# Side-chain replacements in a nanobody designed against endoribonuclease YbeY

The target was endoribonuclease YbeY: MIQVRNWTRQILLLQKFENGEVNVIFVNNRRIRDYNRDYRKIDRATDVLSFPMREGFGGDLHPDFLGDVMISLEMTEAEAKSYARAMDEQLLILLIHGILHLMGYDHEGSEAEEKKMIRRERFILKKIQDRSRGI

The starting nanobody, numbered sequentially along its chain, was: QVQLQESGGGLVQAGGSLRLSCTYSGQTFNIAAMGWFRQAPGKERETVATILGPSGYTQYADAVKGRFTISRDNAKDTVYLEMNSLKPEDTAVYYCASGSYIRGTLKPTNWGQGTQVTVSS

Modelled complex:
């Protein structure tokens, strides 16, 4: 997944955290449902889960490690078809969402926090897509 | 609730090796992190090594990097700390801890009782 690595670096650069480290894990719907139930207490499949790890456990041993982003490829494919998008575009959208969540954005908080996250997601997506086209 | 039990401490000469074990039980599927910590007499508890998240990402304190290895065996519900090239300054009580998410933040939630490691010169 060379493209996911390149996208991750671009997202982190745009977020002014170019030294950051993120692990991206691809799973099926059953696996991500198990993690969603166990860690979020929501017993259903989801498209992306974030496991923020920058603070809290272990002091400052890992100041540049942001955490894990877990993505269901099954749900990514289904959503890509549903929205009439390329698989790669849908995957990028979920990756941006997951990384912003590692960085503390909260789409389930206030309406203001949700709008802030959506605006940032759209900005990052556009910048990465424009770079791919040479603009 | 998660319960943690350390073992494997003892007295060893400088340059020697020890392996610490921490067996965890209870609601272990909620464990998002495991770590080893140590406290020498008169000093604050410090982080030695951690193993984090579904990925199993590992980190080490600078003082132990290259000498200590943290690992996890989920089949045995056990996390290990392999300690090589031990030095007198590694003398401490070593604690195992587990971490879980509390309102989205990874926090230490359970601690073992500790095991003494003594490294003689």
């Amino acid at each position: 997944m060379i493209q996911v690595r390149n996208w991750t670096r671009q997202i982190l650069l745009l977020q002014k955290f170019e030294n950051g480290e993120v692990n991206v894990i691809f799973v099926n719907n059953r696996r991500i449902r198990d993690y969603n139930r166990d860690y979020r207490k929501i017993d259903r499949a989801t498209d992306v889960l974030s496991f923020p790890m920058r603070e809290g456990f272990g002091g400052d041993l890992h100041p540049d490690f942001l955490g894990d982003v877990m993505i269901s490829l099954e749900m990514t494919e289904a959503e890509a078809k549903s929205y009439a998008r390329a698989m790669d575009e849908q995957l990028l959208i979920l990756l941006i969402h997951g990384i912003l969540h590692l960085m503390g954005y909260d789409h389930e908080g206030s309406e203001a926090e949700e709008k802030k996250m959506i605006r940032r997601e759209r900005f990052i997506l556009k910048k990465i897509q424009d770079r791919s086209r040479g603009i | 609730q998660v319960q943690l039990q350390e073992s494997g401490g003892g007295l060893v000469q400088a340059g020697g090796s020890l392996r610490l074990s921490c067996t965890y039980s209870g609601q272990t599927f909620n464990i998002a992190a495991m770590g080893w910590f140590r406290q020498a007499p008169g000093k604050e508890r410090e982080t030695v090594a951690t193993i984090l998240g579904p990925s199993g990402y590992t980190q080490y304190a600078d003082a132990v990097k290259g000498r200590f290895t943290i690992s996890r065996d989920n089949a045995k519900d056990t996390v290990y700390l392999e300690m090589n090239s031990l030095k007198p300054e590694d003398t401490a009580v070593y604690y195992c801890a587990s971490g879980s998410y509390i309102r989205g933040t990874l926090k230490p939630t359970n601690w073992g009782q500790g095991t003494q490691v003594t490294v003689s010169s």

All structures and changes in binding described here were computed, and none was measured.

## 1. Y to L at position 57

The first mutant changed Y to L at position 57 in CDR2, where the tyrosine hydrogen-bonded to target E21 and lay against target F65. Predicted affinity was far lower, so the starting design remained the template, the best design so far and the basis for the next mutant. No reliable pose emerged, perhaps because leucine lacked the ring's reach and flat surface.

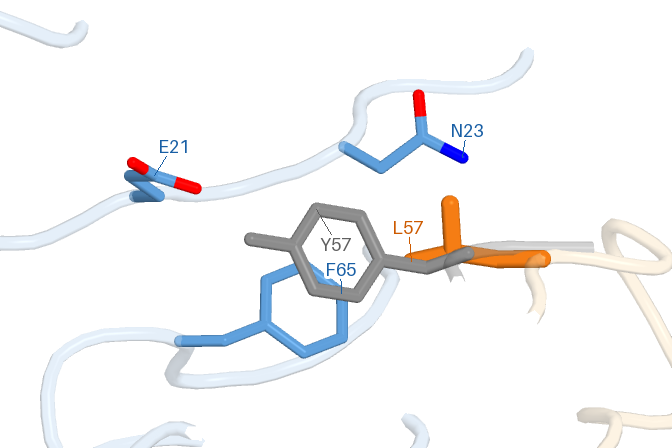
Y to L at position 57, with the old side chain gray, the new one orange, and target E21, N23 and F65 blue. Throughout, dashed lines are the polar contacts of just the one model drawn; the text goes by what most predictions agree on, which may be fewer bonds.

## 2. P to V at position 54 and S to R at position 55

Binder P54, which nestled among target Y35, F51, D68 and M70, became valine, while S55, hydrogen-bonded to target N23 and D68, became arginine. The modelled interface deteriorated sharply. The nanobody could not be placed with confidence; this turn may have needed compact residues, although neither replacement was tested alone.

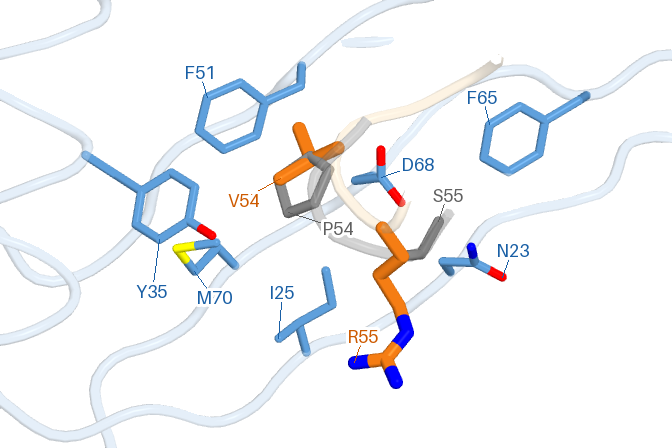
P to V at position 54 and S to R at position 55, with target N23, Y35, F51 and D68.

## 3. Y to M at position 57

Changing Y to M at position 57 removed the ring that met target E21 and F65. The predicted loss was large. As with leucine, no dependable pose was found, suggesting that hydrophobicity alone could not substitute for tyrosine.

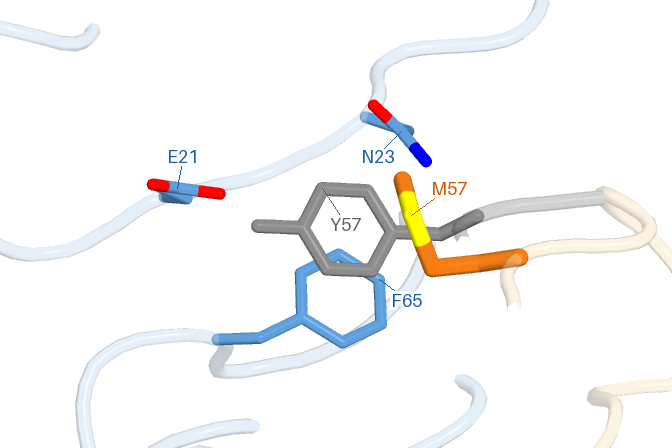
Y to M at position 57, with target E21, N23 and F65.

## 4. L to F at position 106

In CDR3, L to F at position 106 replaced a residue that touched target M53 and F57 and shared a backbone hydrogen bond with the latter. By the model, this mutant was much less likely to bind. Its placement was uncertain, possibly because the rigid ring was hard to accommodate.

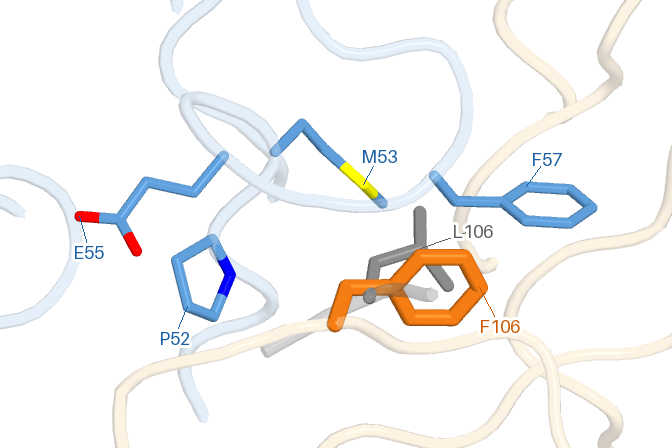
L to F at position 106, with target M53 and F57.

## 5. I to V at position 31

The replacement of I to V at position 31 shortened a CDR1 residue whose backbone hydrogen-bonded to target Y39. Predicted affinity was essentially unchanged, and the template was kept. The bond persisted, as was reasonable for a contact made by the main chain.

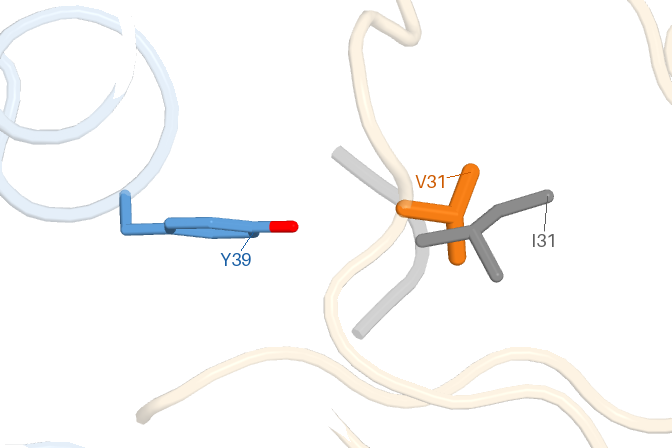
I to V at position 31, with target Y39.

## 6. Y to F at position 101

Binder Y101 rested against target Y39, F51 and P52 and hydrogen-bonded to the backbone of the last two. Changing Y to F at position 101 was expected neither to help nor to hurt, and was not adopted. Phenylalanine lost the hydrogen bonds but kept the packing and added target M53, so the ring probably supplied much of this position's value.

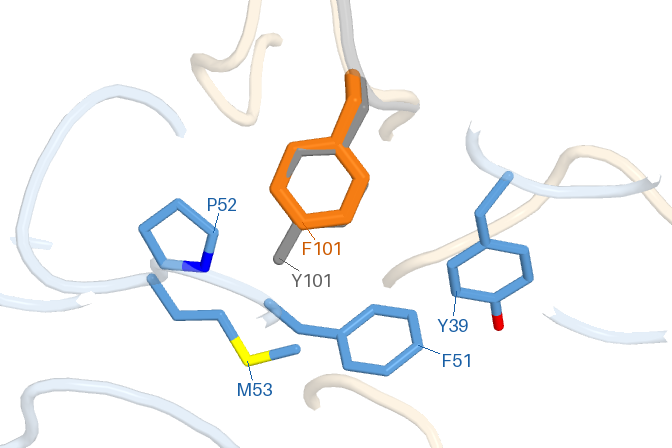
Y to F at position 101, with target Y39, F51, P52 and M53.

## 7. L to R at position 52

This mutant changed L to R at position 52, a CDR2 site in contact with target M53, F57 and F65. The modelled interface improved, and the mutant became the template. Arginine lay along target M53, F57 and G58 and hydrogen-bonded to the backbone of the first two. Its long stem probably preserved nonpolar contact while its guanidinium group satisfied the loop's carbonyls. Binder T47 also exchanged its contacts with target G58 for a hydrogen bond to target D60.

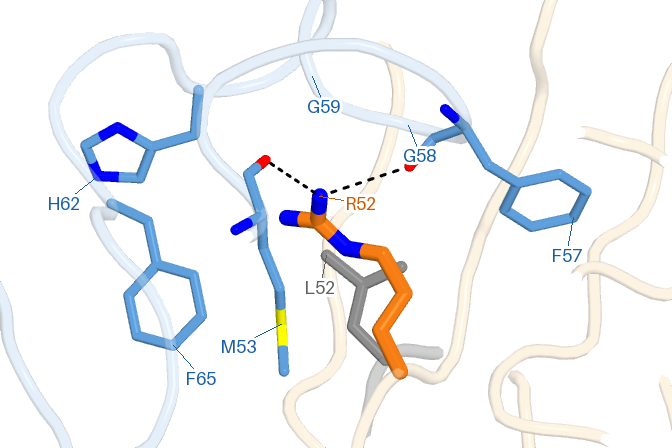
L to R at position 52, with target M53, F57, G58 and F65.

## 8. M to W at position 34 and P to D at position 54

Binder M34, which only grazed target F57, became tryptophan, and P54, surrounded by target I25, Y35, F51, D68 and M70, became aspartate. Together they gave a large predicted loss. No trustworthy pose resulted. A carboxylate plausibly suited neither the nonpolar pocket nor target D68, but the bulky tryptophan could also have been responsible.

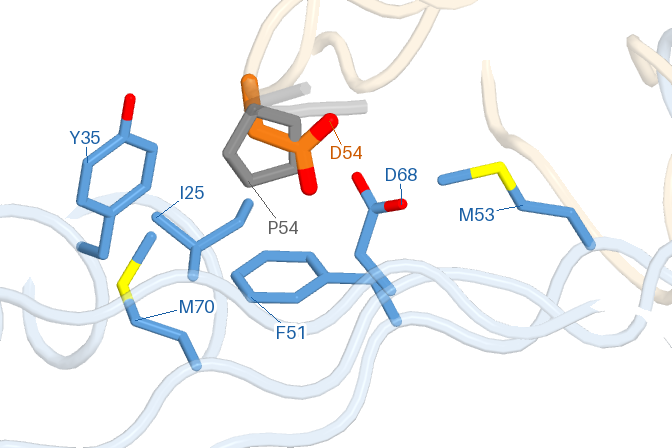
P to D at position 54, laid onto the earlier design's pose, with target Y35, F51, D68 and M70.

## 9. L to F at position 106

The change of L to F at position 106 recurred on the R52 template, where leucine touched target F57 and bonded to its backbone. Predicted affinity was much lower. Phenylalanine retained those contacts and reached target M53, but CDR1 shifted its contacts toward target Y35, with binder I31 and A32 losing target Y39. The larger ring may have disturbed how the whole nanobody sat.

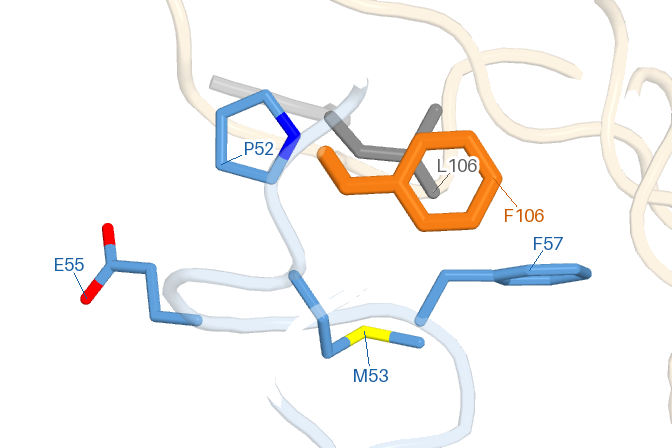
L to F at position 106, with target P52, M53, E55 and F57.

## 10. Q to W at position 59

Binder Q59 lay against target L61 and H62 before the replacement of Q to W at position 59. The change was expected to hurt. Tryptophan hydrogen-bonded to the backbone of target L61, and binder Y57 took over contact with target H62. However, binder T47 lost target D60 and L61, and binder R52 lost its packing with target M53, which apparently outweighed the gains.

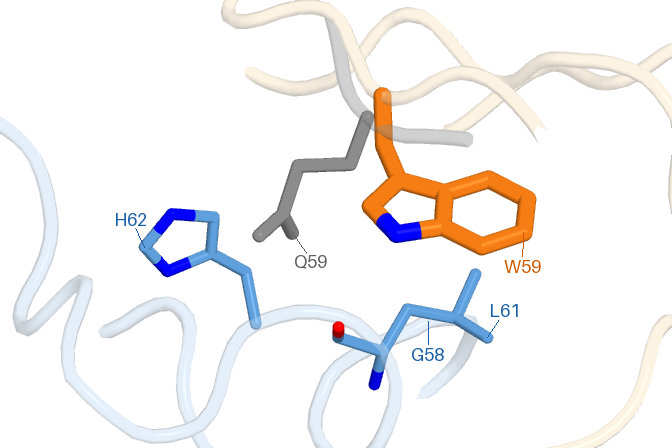
Q to W at position 59, with target G58, L61 and H62.

## 11. G to M at position 99

In CDR3, G to M at position 99 added a side chain where glycine had scarcely reached target F57. The model made binding far less likely. It settled on no clear pose, suggesting that methionine was too long for the space.

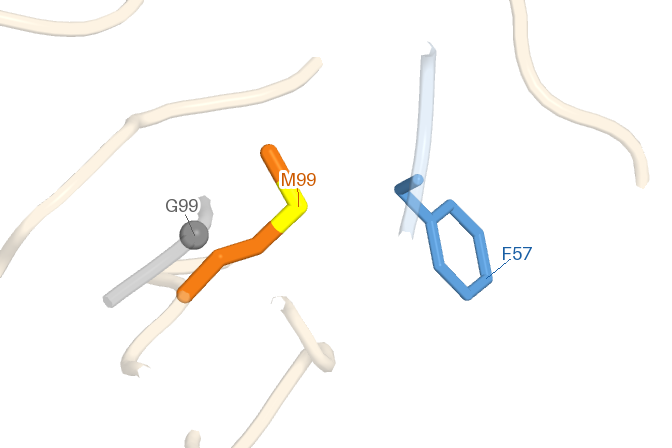
G to M at position 99, with target F57.

## 12. G to T at position 53 and Y to F at position 101

Binder G53, in marginal contact with target M53 and D68, became threonine, while Y101, packed and hydrogen-bonded against target F51 and P52, became phenylalanine. A large predicted loss followed, with no reliable pose. Because F101 alone had been neutral on the earlier template, suspicion fell on threonine, whose branched side chain may have crowded the CDR2 turn.

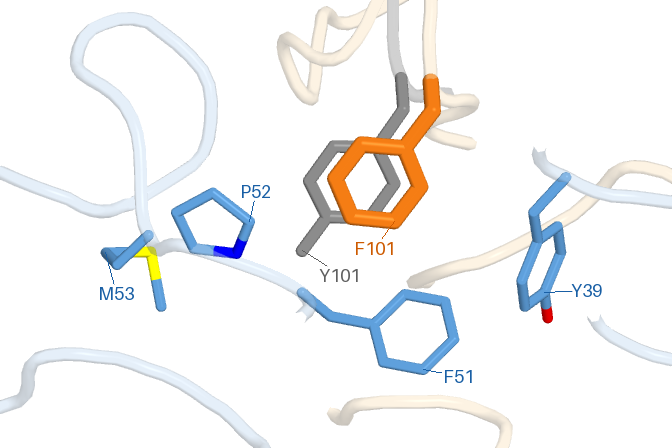
Y to F at position 101, with target Y39, F51 and P52.

## 13. R to G at position 103

The replacement of R to G at position 103 removed a CDR3 side chain that had no consistent contact with the target. Predicted affinity was higher, and G103 joined R52 in the template. Glycine made no lasting contact either, so the contacts did not explain the gain.

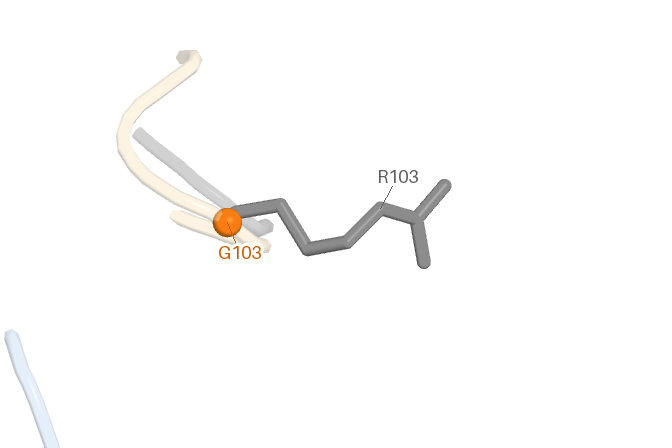
R to G at position 103, with no target residue near enough to draw.

## 14. Y to M at position 101

Changing Y to M at position 101 put a flexible chain where tyrosine had packed against target F51 and P52 and bonded to their backbone. The modelled interface deteriorated severely, leaving the pose unresolved. Since phenylalanine had been tolerated, the missing aromatic ring was the likely cause.

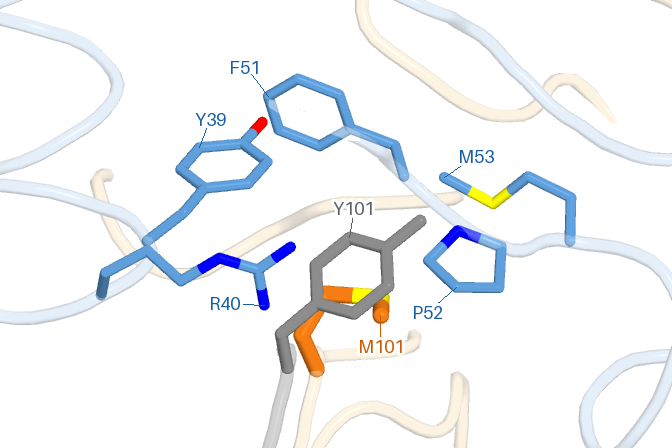
Y to M at position 101, with target Y39, F51 and P52.

## 15. R to L at position 52

This mutant changed R to L at position 52, removing the arginine that bonded to the backbone of target M53 and F57. Predicted affinity was lower, so arginine stayed. Leucine touched both residues without those bonds, supporting the inference that they mattered. Binder P54 also lost target I25, and binder Y101 its bond to target F51.

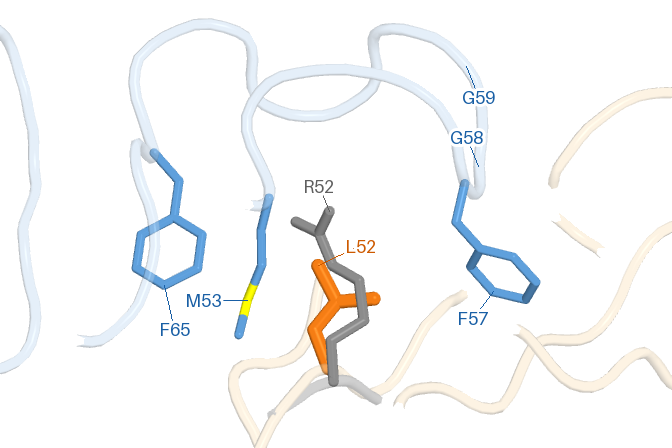
R to L at position 52, with target M53, F57 and G58.

## 16. K to I at position 107

Binder K107 only brushed target F57. The replacement of K to I at position 107 was expected to hurt greatly, and yielded no convincing pose. So slight a contact did not explain this, although a branched residue between binder L106 and P108 might have distorted the loop.

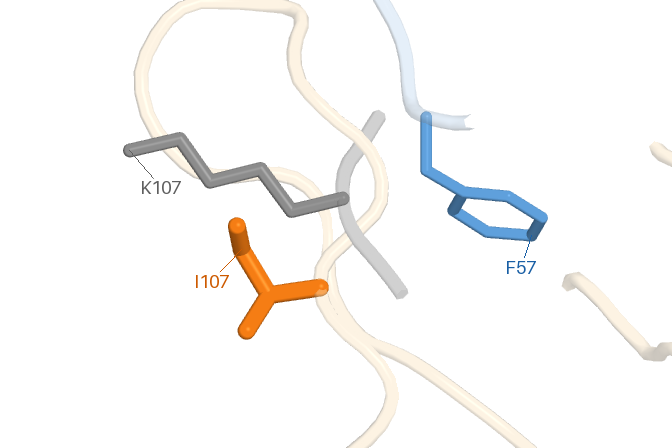
K to I at position 107, with target F57.

## 17. F to S at position 29 and G to A at position 99

Binder F29, which leaned on target D38, became serine, and G99, at the fringe of target F57, became alanine. The result was a predicted gain, and both entered the template. Serine only skimmed target D38 and Y39, whereas alanine now packed against target F57. A methyl group may have filled a gap too small for methionine, but the contributions of the two replacements were not separated.

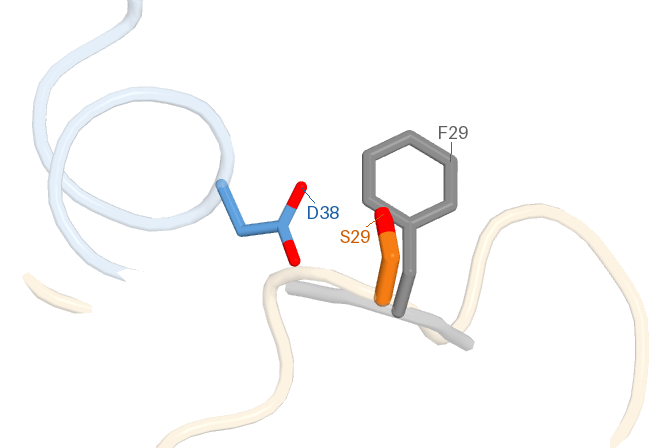
F to S at position 29, with target D38.

## 18. Y to V at position 101 and L to V at position 106

Valine replaced both binder Y101, which engaged target Y39, F51 and P52, and binder L106, which engaged target F57. Predicted affinity fell steeply, and the template was retained. Binder V101 kept only target Y39, while V106 kept its backbone bond but packed against target M53 instead. Binder R52 also lost packing with target F57 and G58. Loss of the ring at position 101 was a plausible cause, though V106 may have contributed.

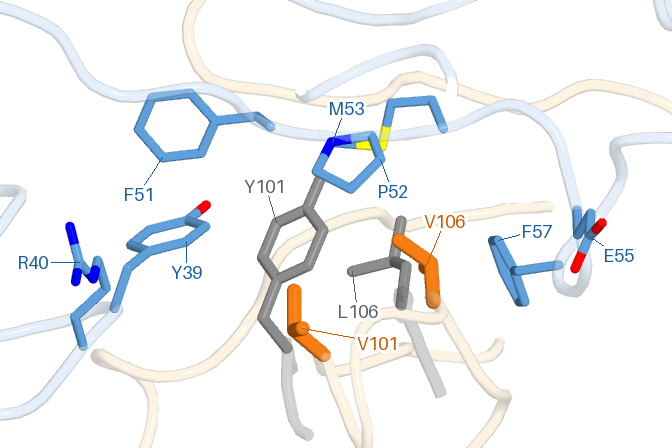
Y to V at position 101 and L to V at position 106, with target Y39, F51, P52, M53 and F57.

## What the predictions favored

The best design, carrying S29, R52, A99 and G103, was: QVQLQESGGGLVQAGGSLRLSCTYSGQTSNIAAMGWFRQAPGKERETVATIRGPSGYTQYADAVKGRFTISRDNAKDTVYLEMNSLKPEDTAVYYCASASYIGGTLKPTNWGQGTQVTVSS

Its interface was modelled with confidence, and its predicted affinity was far higher than that of the starting nanobody.

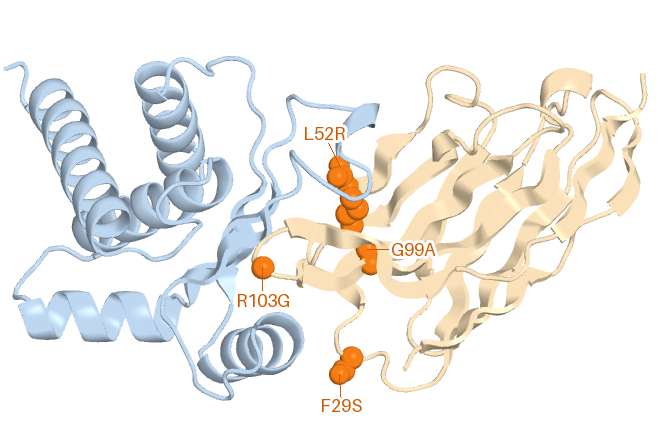
The final complex, with the target pale blue, the binder pale orange and side chains that differ from the start as orange spheres.

The predictions favored a binder that enclosed target F57 with small and nonpolar side chains, here A33, F37, T50, A97, A99, L106 and P108, while arginine at binder position 52 hydrogen-bonded to the surrounding loop's backbone. They also favored an aromatic ring at position 101 against target F51 and P52, and tyrosine at position 57 beside target F65. The binder's compact G53, P54 and S55 turn was best left intact, with proline in the largely nonpolar pocket and serine bonded to target D68. Glycine at 103 was preferred for unclear reasons, and serine at 29 was supported only together with alanine at 99.

The predictions argued against nonaromatic replacements at binder positions 57 and 101, isoleucine at 107, and added bulk in the form of tryptophan at 59, methionine at 99 or phenylalanine at 106.